Designing a minibinder against a Lachnospiraceae DUF4364 protein

The target is a DUF4364 family protein from an unclassified member of the Lachnospiraceae, and the sequence here may be just one domain of it. The site is mostly helical: target L26, I27, and their neighbours are numbered along the chain below.

Target sequence: MNYNSDTLYKLMILYMLKSAAEPLTLIQISTFFVEKEYTDFLKIQGHVKALEDQNFLAVKENHNKTLISITEEGMESLQYFLGDISSEIKCDIQEYLKVNSTELRREASIVSDYYKNQYGEYEAILWAKDRDTELCTIKMTVPSEKMAAAICDNWQEKNQEIYQFLTENLF

Starting binder, 70 residues: MKKPEDMTPEEAAKEVAELLKKIKHAKDAEEAAYYAKIFLDIFNYHEKEFSNDGVQFAQMFFKKGLARFQ

Computed backbone of the complex, before any changes:
């Protein structure tokens, strides 16, 4: 029955989040399952929602990103069922995280959002982090939501160039 | 297979996932282009019914699957 596979996939999501050094995006989690052909994106999205409803993981949505981390309750649940995950699956997860560590860390470390301020303008906030250390925070006030969204989208692609420009000109 | 306009959003999402697999496993550019056209017809019709993460995921894997042939 598919019910046992669904339970295993939920445990695998918790294991991946516990094993990661930083929060993971829904796309990063889904990529593992889809590339290994365990299941599809819709199933993983549903499992993340079910785990969030059980308070086993926390979901934070920023502009165009869904960041996911494991909770204390999720860690306790995983610990109890850790033996139900085969060593082969654990190895696959660890290898995925290791091989992709730089890119996974970069994507989780590069965050942006925007919101409307009390004056009716839009503030775009761009963060670059290295683990727990904030390297750079840029706040830009712009007159339209479209501009704020565009700045946030470009930050995902251009953050390295921008940070390099700042360091080259301010150091 | 149903026309895109005759699919429910759930049917469309499932077909999109299957087409991404077929593009990934395509033997040559001609086969990949065949599945890519069907993917685009369904995806463009139903895109607004998908989550933002689902749209980004599908676009990423579509691009990655075709990159093997260019």
């Amino acid at each position: 029955m598919n019910y046992n596979s669904d339970t295993l996939y939920k445990l695998m999501i918790l294991y991946m989040l516990k094993s990661a050094a930083e929060p993971l995006t829904l796309i990063q989690i889904s990529t593992f399952f889809v590339e290994k052909e365990y299941t599809d994106f819709l199933k993983i999205q549903g499992h993340v929602k079910a785990l969030e409803d059980q308070n086993f993981l926390a979901v934070k949505e920023n502009h165009n990103k869904t960041l996911i981390s494991i909770t204390e309750e999720g860690m306790e649940s995983l610990q109890y069922f850790l033996g139900d995950i085969s060593s082969e699956i654990k190895c696959d997860i660890q290898e995925y995280l290791k091989v992709n560590s730089t890119e996974l860390r970069r994507e989780a470390s590069i965050v942006s959002d925007y919101y409307k301020n009390q004056y009716g303008e839009y503030e775009a906030i761009l963060w670059a982090k290295d683990r727990d250390t904030e390297l750079c925070t840029i706040k830009m006030t712009v007159p339209s939501e479209k501009m704020a969204a565009a700045i946030c989208d470009n930050w995902q692609e251009k953050n390295q160039e921008i940070y390099q420009f700042l360091t080259e000109n301010l150091f | 297979m149903k026309k895109p306009e005759d699919m429910t959003p759930e049917e469309a999402a499932k077909e999109v996932a299957e087409l991404l697999k077929k593009i990934k496993h395509a033997k040559d550019a001609e086969e990949a282009a065949y599945y890519a056209k069907i993917f685009l017809d369904i995806f463009n019709y139903h895109e607004k019914e998908f989550s933002n993460d689902g749209v980004q995921f599908a676009q990423m894997f579509f691009k990655k699957g075709l990159a093997r042939f260019q």

The target's helices supply L26, I27, S30, T31, V34, E35, F41, L42 and Q45 to the site, its loops add E37, D40 and N64, and a strand adds T66. All structures and effects described here come from a structure prediction model and may not reflect real binding. Every change is in the binder, and each design is compared with the best one so far, which I call the reference.

The first design carries A13→K in helix 1, and predicted binding appears diminished. Alanine rests against target L42, and lysine keeps that contact. A long, charged side chain may be a poorer neighbour for leucine than a methyl group is, so A13 stays.

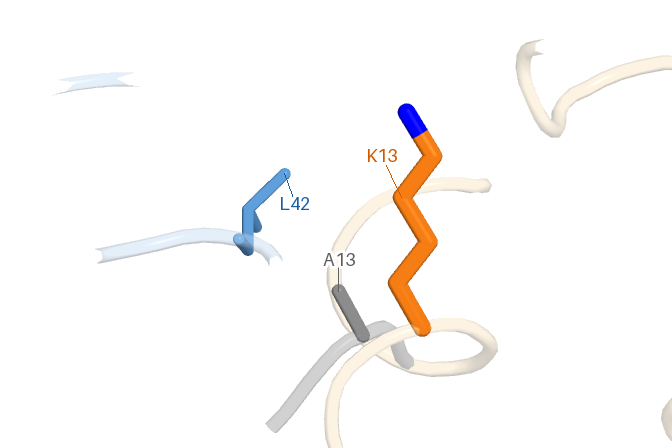
A13→K beside target L42, with the old side chain in gray, the new one in orange and the target in blue. Each close-up shows one of several predicted models, with close polar atoms joined by dashes; the discussion ignores those that don't recur across predictions.

The K24→R change, also in helix 1, seems to help in the model. Lysine forms a salt bridge with target E37 and a hydrogen bond to the backbone of target E35, while arginine keeps only the salt bridge. Its broad guanidinium group may pair better with the carboxylate, though the contacts alone don't show why it comes out ahead. This becomes the reference.

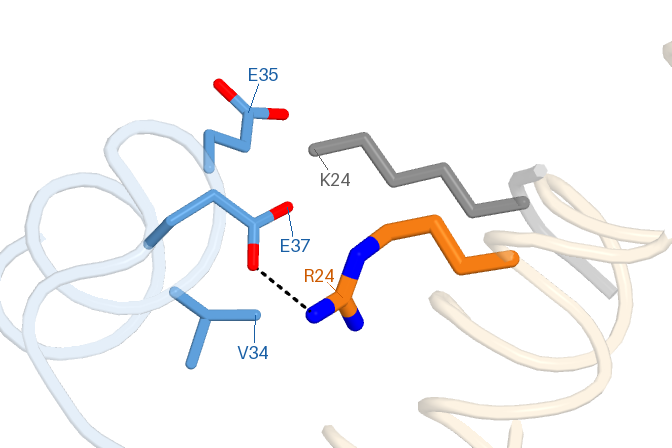
K24→R with target V34, E35 and E37.

On this prediction, D53→P would make binding much weaker. Aspartate, near the start of helix 3, lies against target L26 and hydrogen bonds to target T66. With proline, the model finds no reliable placement for the binder. Proline cannot supply that side-chain bond and may also distort the local backbone.

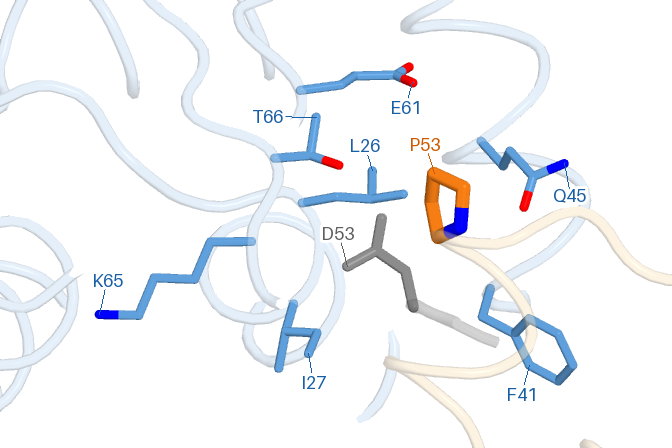
D53→P among target residues including L26, I27, F41 and T66.

With A13→L and S51→E together, predicted binding appears sharply diminished. The binding pose becomes uncertain, so there are no new contacts to read. Leucine might crowd target L42, or glutamate might spoil the hydrogen bond from the binder's S51 loop to target Q45, but the pair can't be separated.

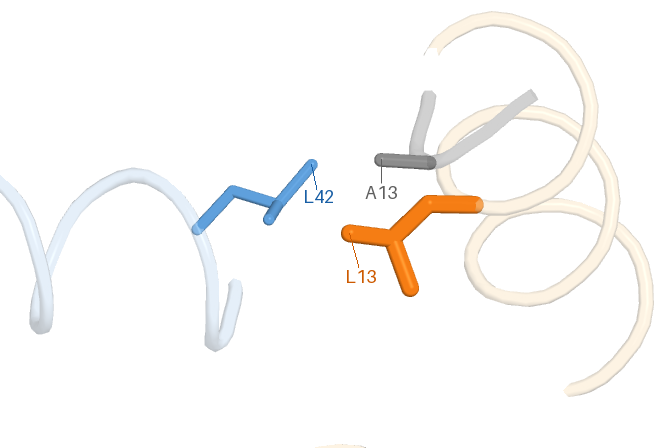
A13→L next to target L42.

Combining A13→T, K14→R, F57→V and F61→W seems to hurt the prediction badly, and again no dependable complex emerges. In the reference, helix 3 lays F57 across target I27, S30, V34 and F41, and F61 across target T31, V34 and E35. Shrinking one ring while enlarging the other could upset that fit, although the changes near target L42 may also contribute.

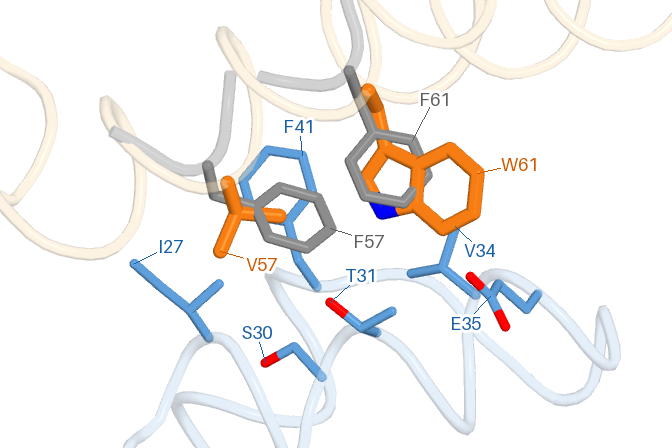
F57→V and F61→W with target I27, S30, T31, V34, E35 and F41.

On this prediction, K21→R would leave binding about the same. Neither side chain holds a steady contact with the target from this spot in helix 1, and the charge is preserved. The reference stands.

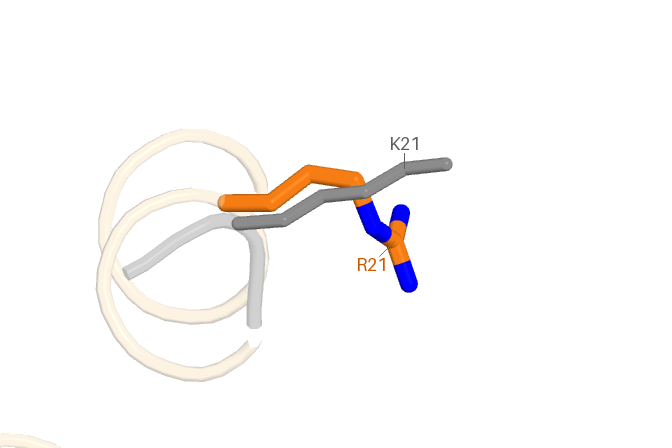
K21→R, with no target residue near enough to draw.

In the presence of A12→G, A17→Q, K21→R and F61→H, modelled binding appears enhanced. A17 only grazes target L42, whereas glutamine is long enough to pack against it. H61 gives up phenylalanine's contact with target V34, stays against target T31 and E35, and adds a hydrogen bond to T31. A polar ring plausibly suits this polar edge of the site.

Binder positions 12 and 21 make no lasting contact, and K21→R did little alone. That points toward Q17 or H61, without establishing either as the cause. All four changes enter the reference.

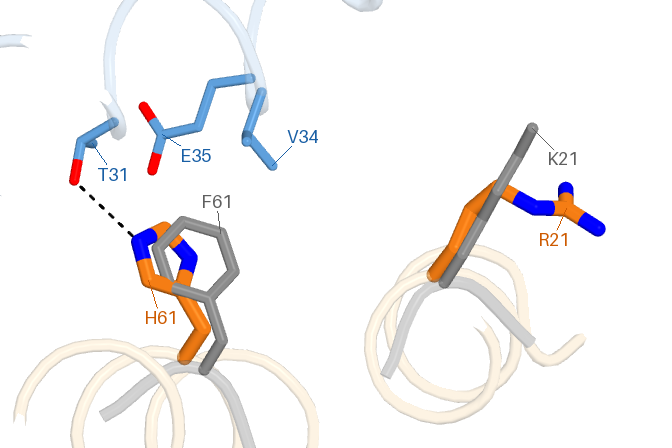
F61→H and K21→R, shown with target T31, V34 and E35.

The K22→E and A58→S changes together seem to help the predicted binding. Neither position, in helix 1 and helix 3 respectively, touches the target consistently before or after, so contacts don't explain the gain. Both are carried into the new reference.

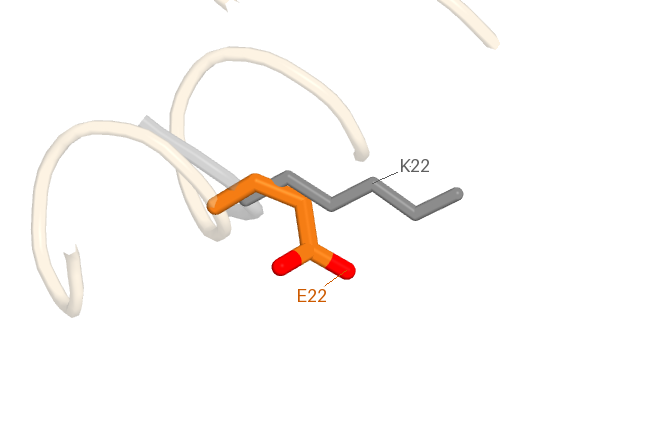
K22→E, with no target residue within drawing range.

On this prediction, R21→Q with S51→Q would make binding far weaker. In the current reference R21 just brushes target E37, and glutamine loses that touch along with the positive charge. Q51 still hydrogen bonds to target Q45. Elsewhere, target E35 loses its packing with binder H61 and gains packing and a backbone hydrogen bond from binder R24. The longer loop residue may shift how the binder sits, but the lost charge could matter too.

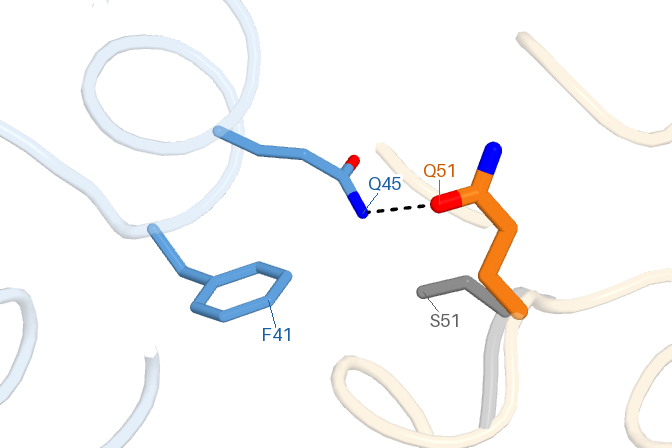
S51→Q with target F41 and Q45.

With F57→L alone, predicted binding appears greatly diminished. Leucine still reaches target I27 and F41 but no longer covers S30 or V34. Binder H61 also picks up target V34 and lets go of E35. Since leucine is hydrophobic too, I infer that this patch needs the breadth of the ring, which would also fit the earlier result with valine.

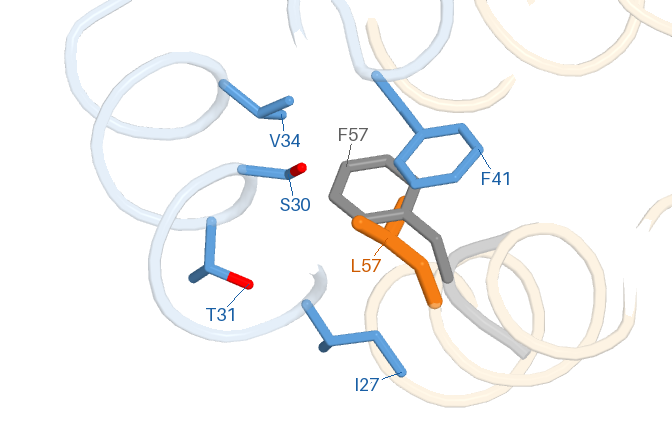
F57→L against target I27, S30, T31, V34 and F41.

The K14→E change seems to do next to nothing in the model. Both side chains only skim target L42 from helix 1. Even a charge reversal is tolerated at this margin, and the reference keeps K14.

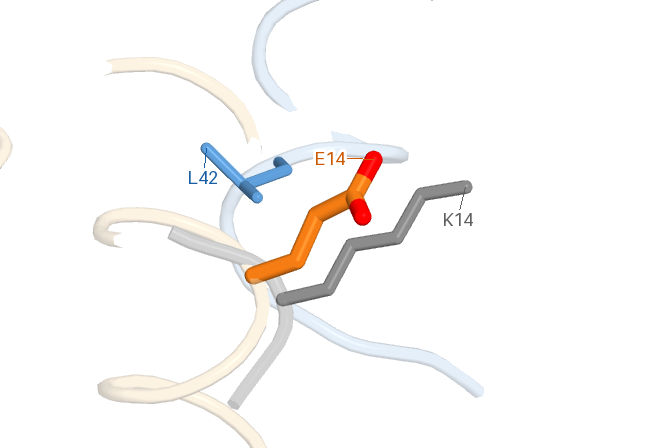
K14→E near target L42.

On this prediction, E30→K would make binding essentially no different. This binder position is in helix 2, and neither residue engages the target steadily, so the new positive charge has no evident partner. It isn't kept.

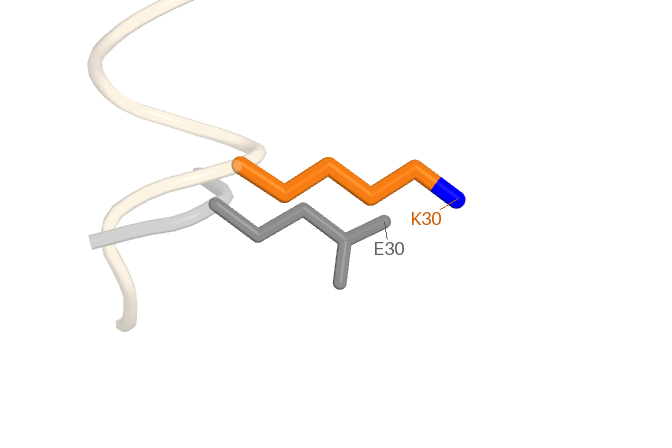
E30→K, too far from the target for any of its residues to be drawn.

In the presence of K37→E, E47→I, Q56→E and H61→M, computed binding appears diminished. The first two are in helix 2 and have no steady target contact. E56 stays against target I27 but loses the hydrogen bond to the backbone of target N64, as expected if glutamine's amide is the donor. M61 loses the bond to target T31 and only brushes V34 and E35. Either loss could account for the drop.

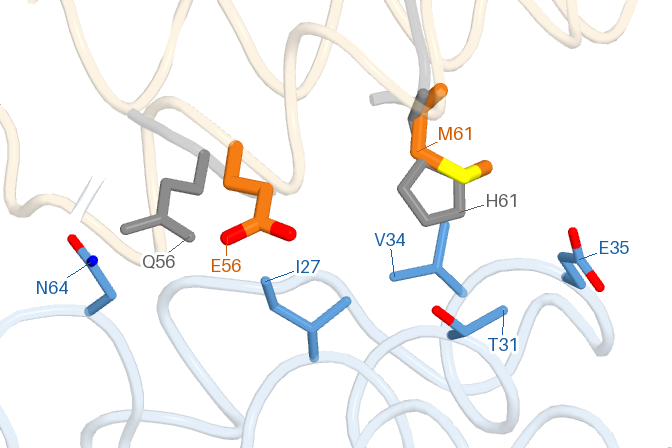
Q56→E and H61→M with target I27, T31, V34, E35 and N64.

The set Q17→A, N52→E, H61→L and K64→H seems to hurt severely, with the model unable to settle on a complex. It shortens the side chain that packs against target L42, removes the hydrogen bond partner of target T31, and replaces the lysine that forms a salt bridge with target E35. Histidine is shorter and mostly neutral, so it is an unlikely substitute there. Binder N52 only skirts target N64, but no single change can be blamed or cleared.

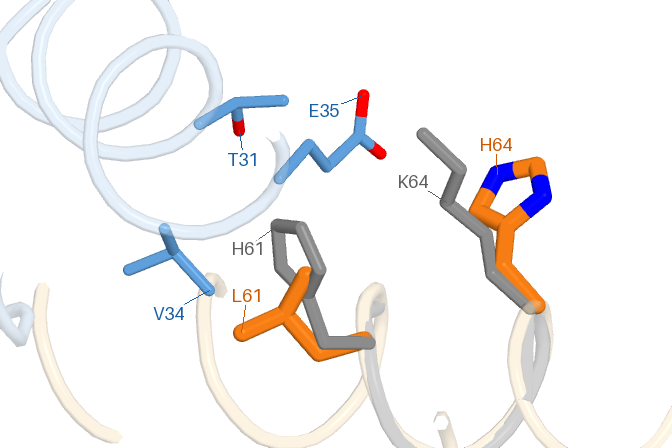
K64→H and H61→L laid onto the reference pose, with target T31, V34 and E35.

On this prediction, R24→E with N52→V would make binding much weaker. In this reference R24 lies against target V34 as well as pairing with E37, and glutamate does neither. V52 grazes target H63 instead of N64, and binder H61 comes away from target E35. Putting an acid where a salt bridge to another acid used to be is the likeliest problem, though it isn't tested alone.

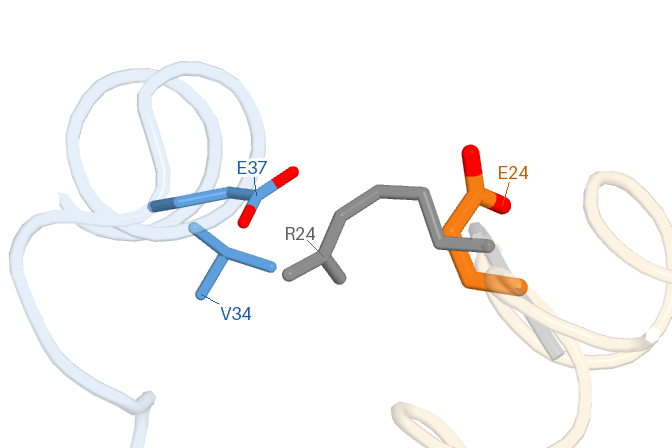
R24→E with target V34 and E37.

With D53→E, predicted binding appears diminished. Glutamate preserves both the packing on target L26 and the hydrogen bond to T66, but binder Q56 loses its bond to the backbone of target N64. The extra methylene may push this end of helix 3 out of position. Together with the proline result, this suggests that both bonding ability and length matter.

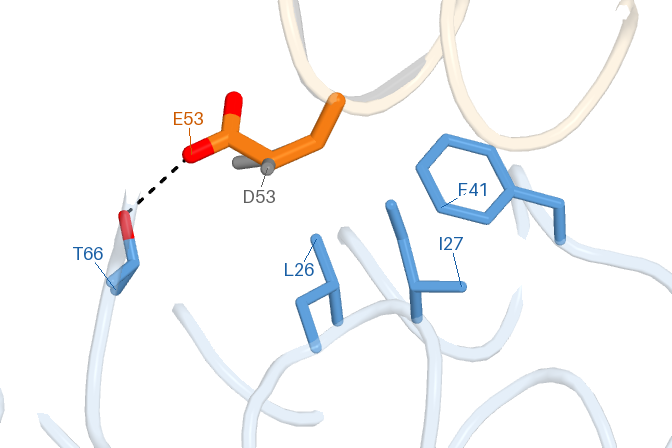
D53→E with target L26, I27, F41 and T66.

Making A13→T, Q17→M, H25→S and G54→S together seems to hurt predicted binding a great deal. T13 still meets target L42, M17 reaches both L42 and F41, and position 54 remains only lightly in touch with target F41. However, S25 loses histidine's hydrogen bond to target E37, and binder S51 loses its bond to target Q45. The added hydrophobic contact apparently doesn't make up for what the set costs.

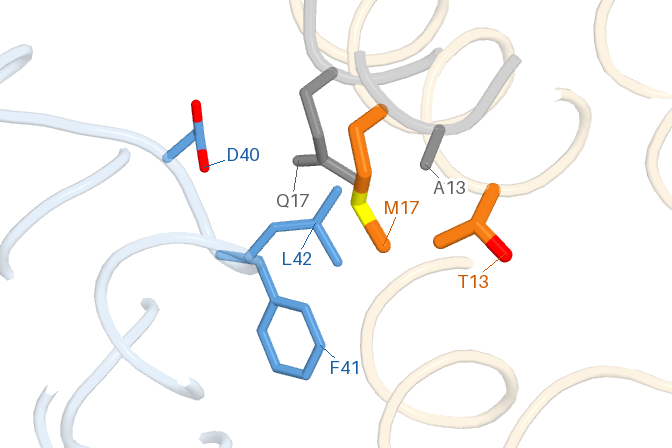
Q17→M and A13→T with target D40, F41 and L42.

On this prediction, Q59→R would leave binding roughly where it is. Although the position is in helix 3 among interface residues, neither side chain makes a persistent target contact. Q59 stays.

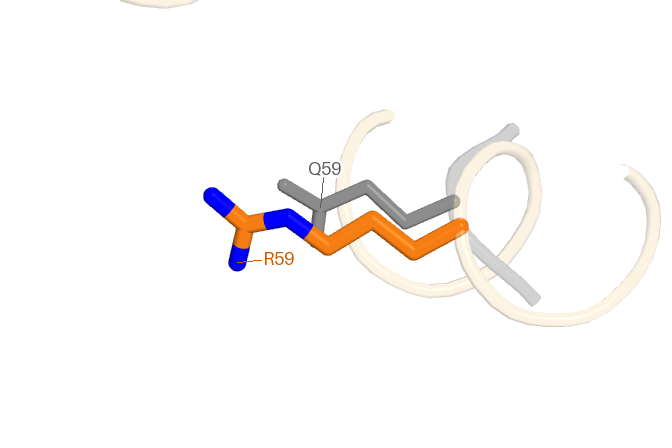
Q59→R, with no target residue close enough to show.

The best design overall is the reference reached with K22→E and A58→S, which also carries A12→G, A17→Q, K21→R, K24→R and F61→H. It is predicted to be far better than the start, and its interface is modelled with confidence.

Final sequence: MKKPEDMTPEEGAKEVQELLREIRHAKDAEEAAYYAKIFLDIFNYHEKEFSNDGVQFSQMHFKKGLARFQ

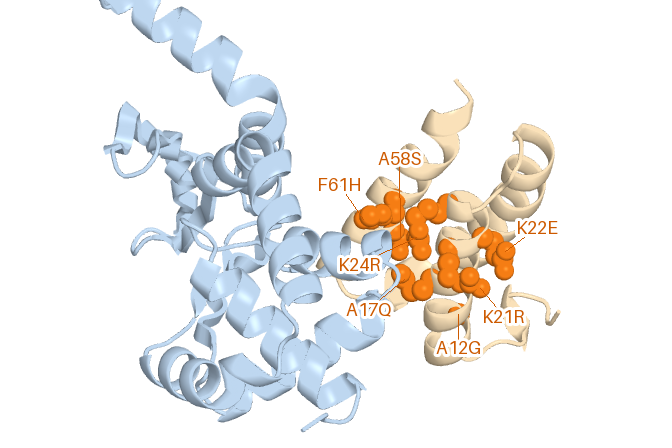
The final complex, with the target in pale blue, the binder in pale orange and side chains that differ from the start as orange spheres.

For this target, the predictions favor a broad aromatic side chain at binder position 57, covering target I27, S30, V34 and F41, with M60 also resting on I27. Around that core they favor short, polar D53 for target T66, the Q56 amide for the backbone of target N64, and small S51 for target Q45. The target's acidic edge is met by binder R24 and H25 at E37 and by binder K64 at E35, while binder H61 hydrogen bonds to target T31. Binder A13 and Q17 cover target L42.

The single changes argue against leucine at 57, proline or glutamate at 53, and lysine at 13. The combined changes suggest, less firmly, avoiding an acid at 24, longer side chains at 51, and loss of the polar groups at 25, 56, 61 and 64. Binder positions 14, 30 and 59 tolerate the charge changes tried, with no predicted gain.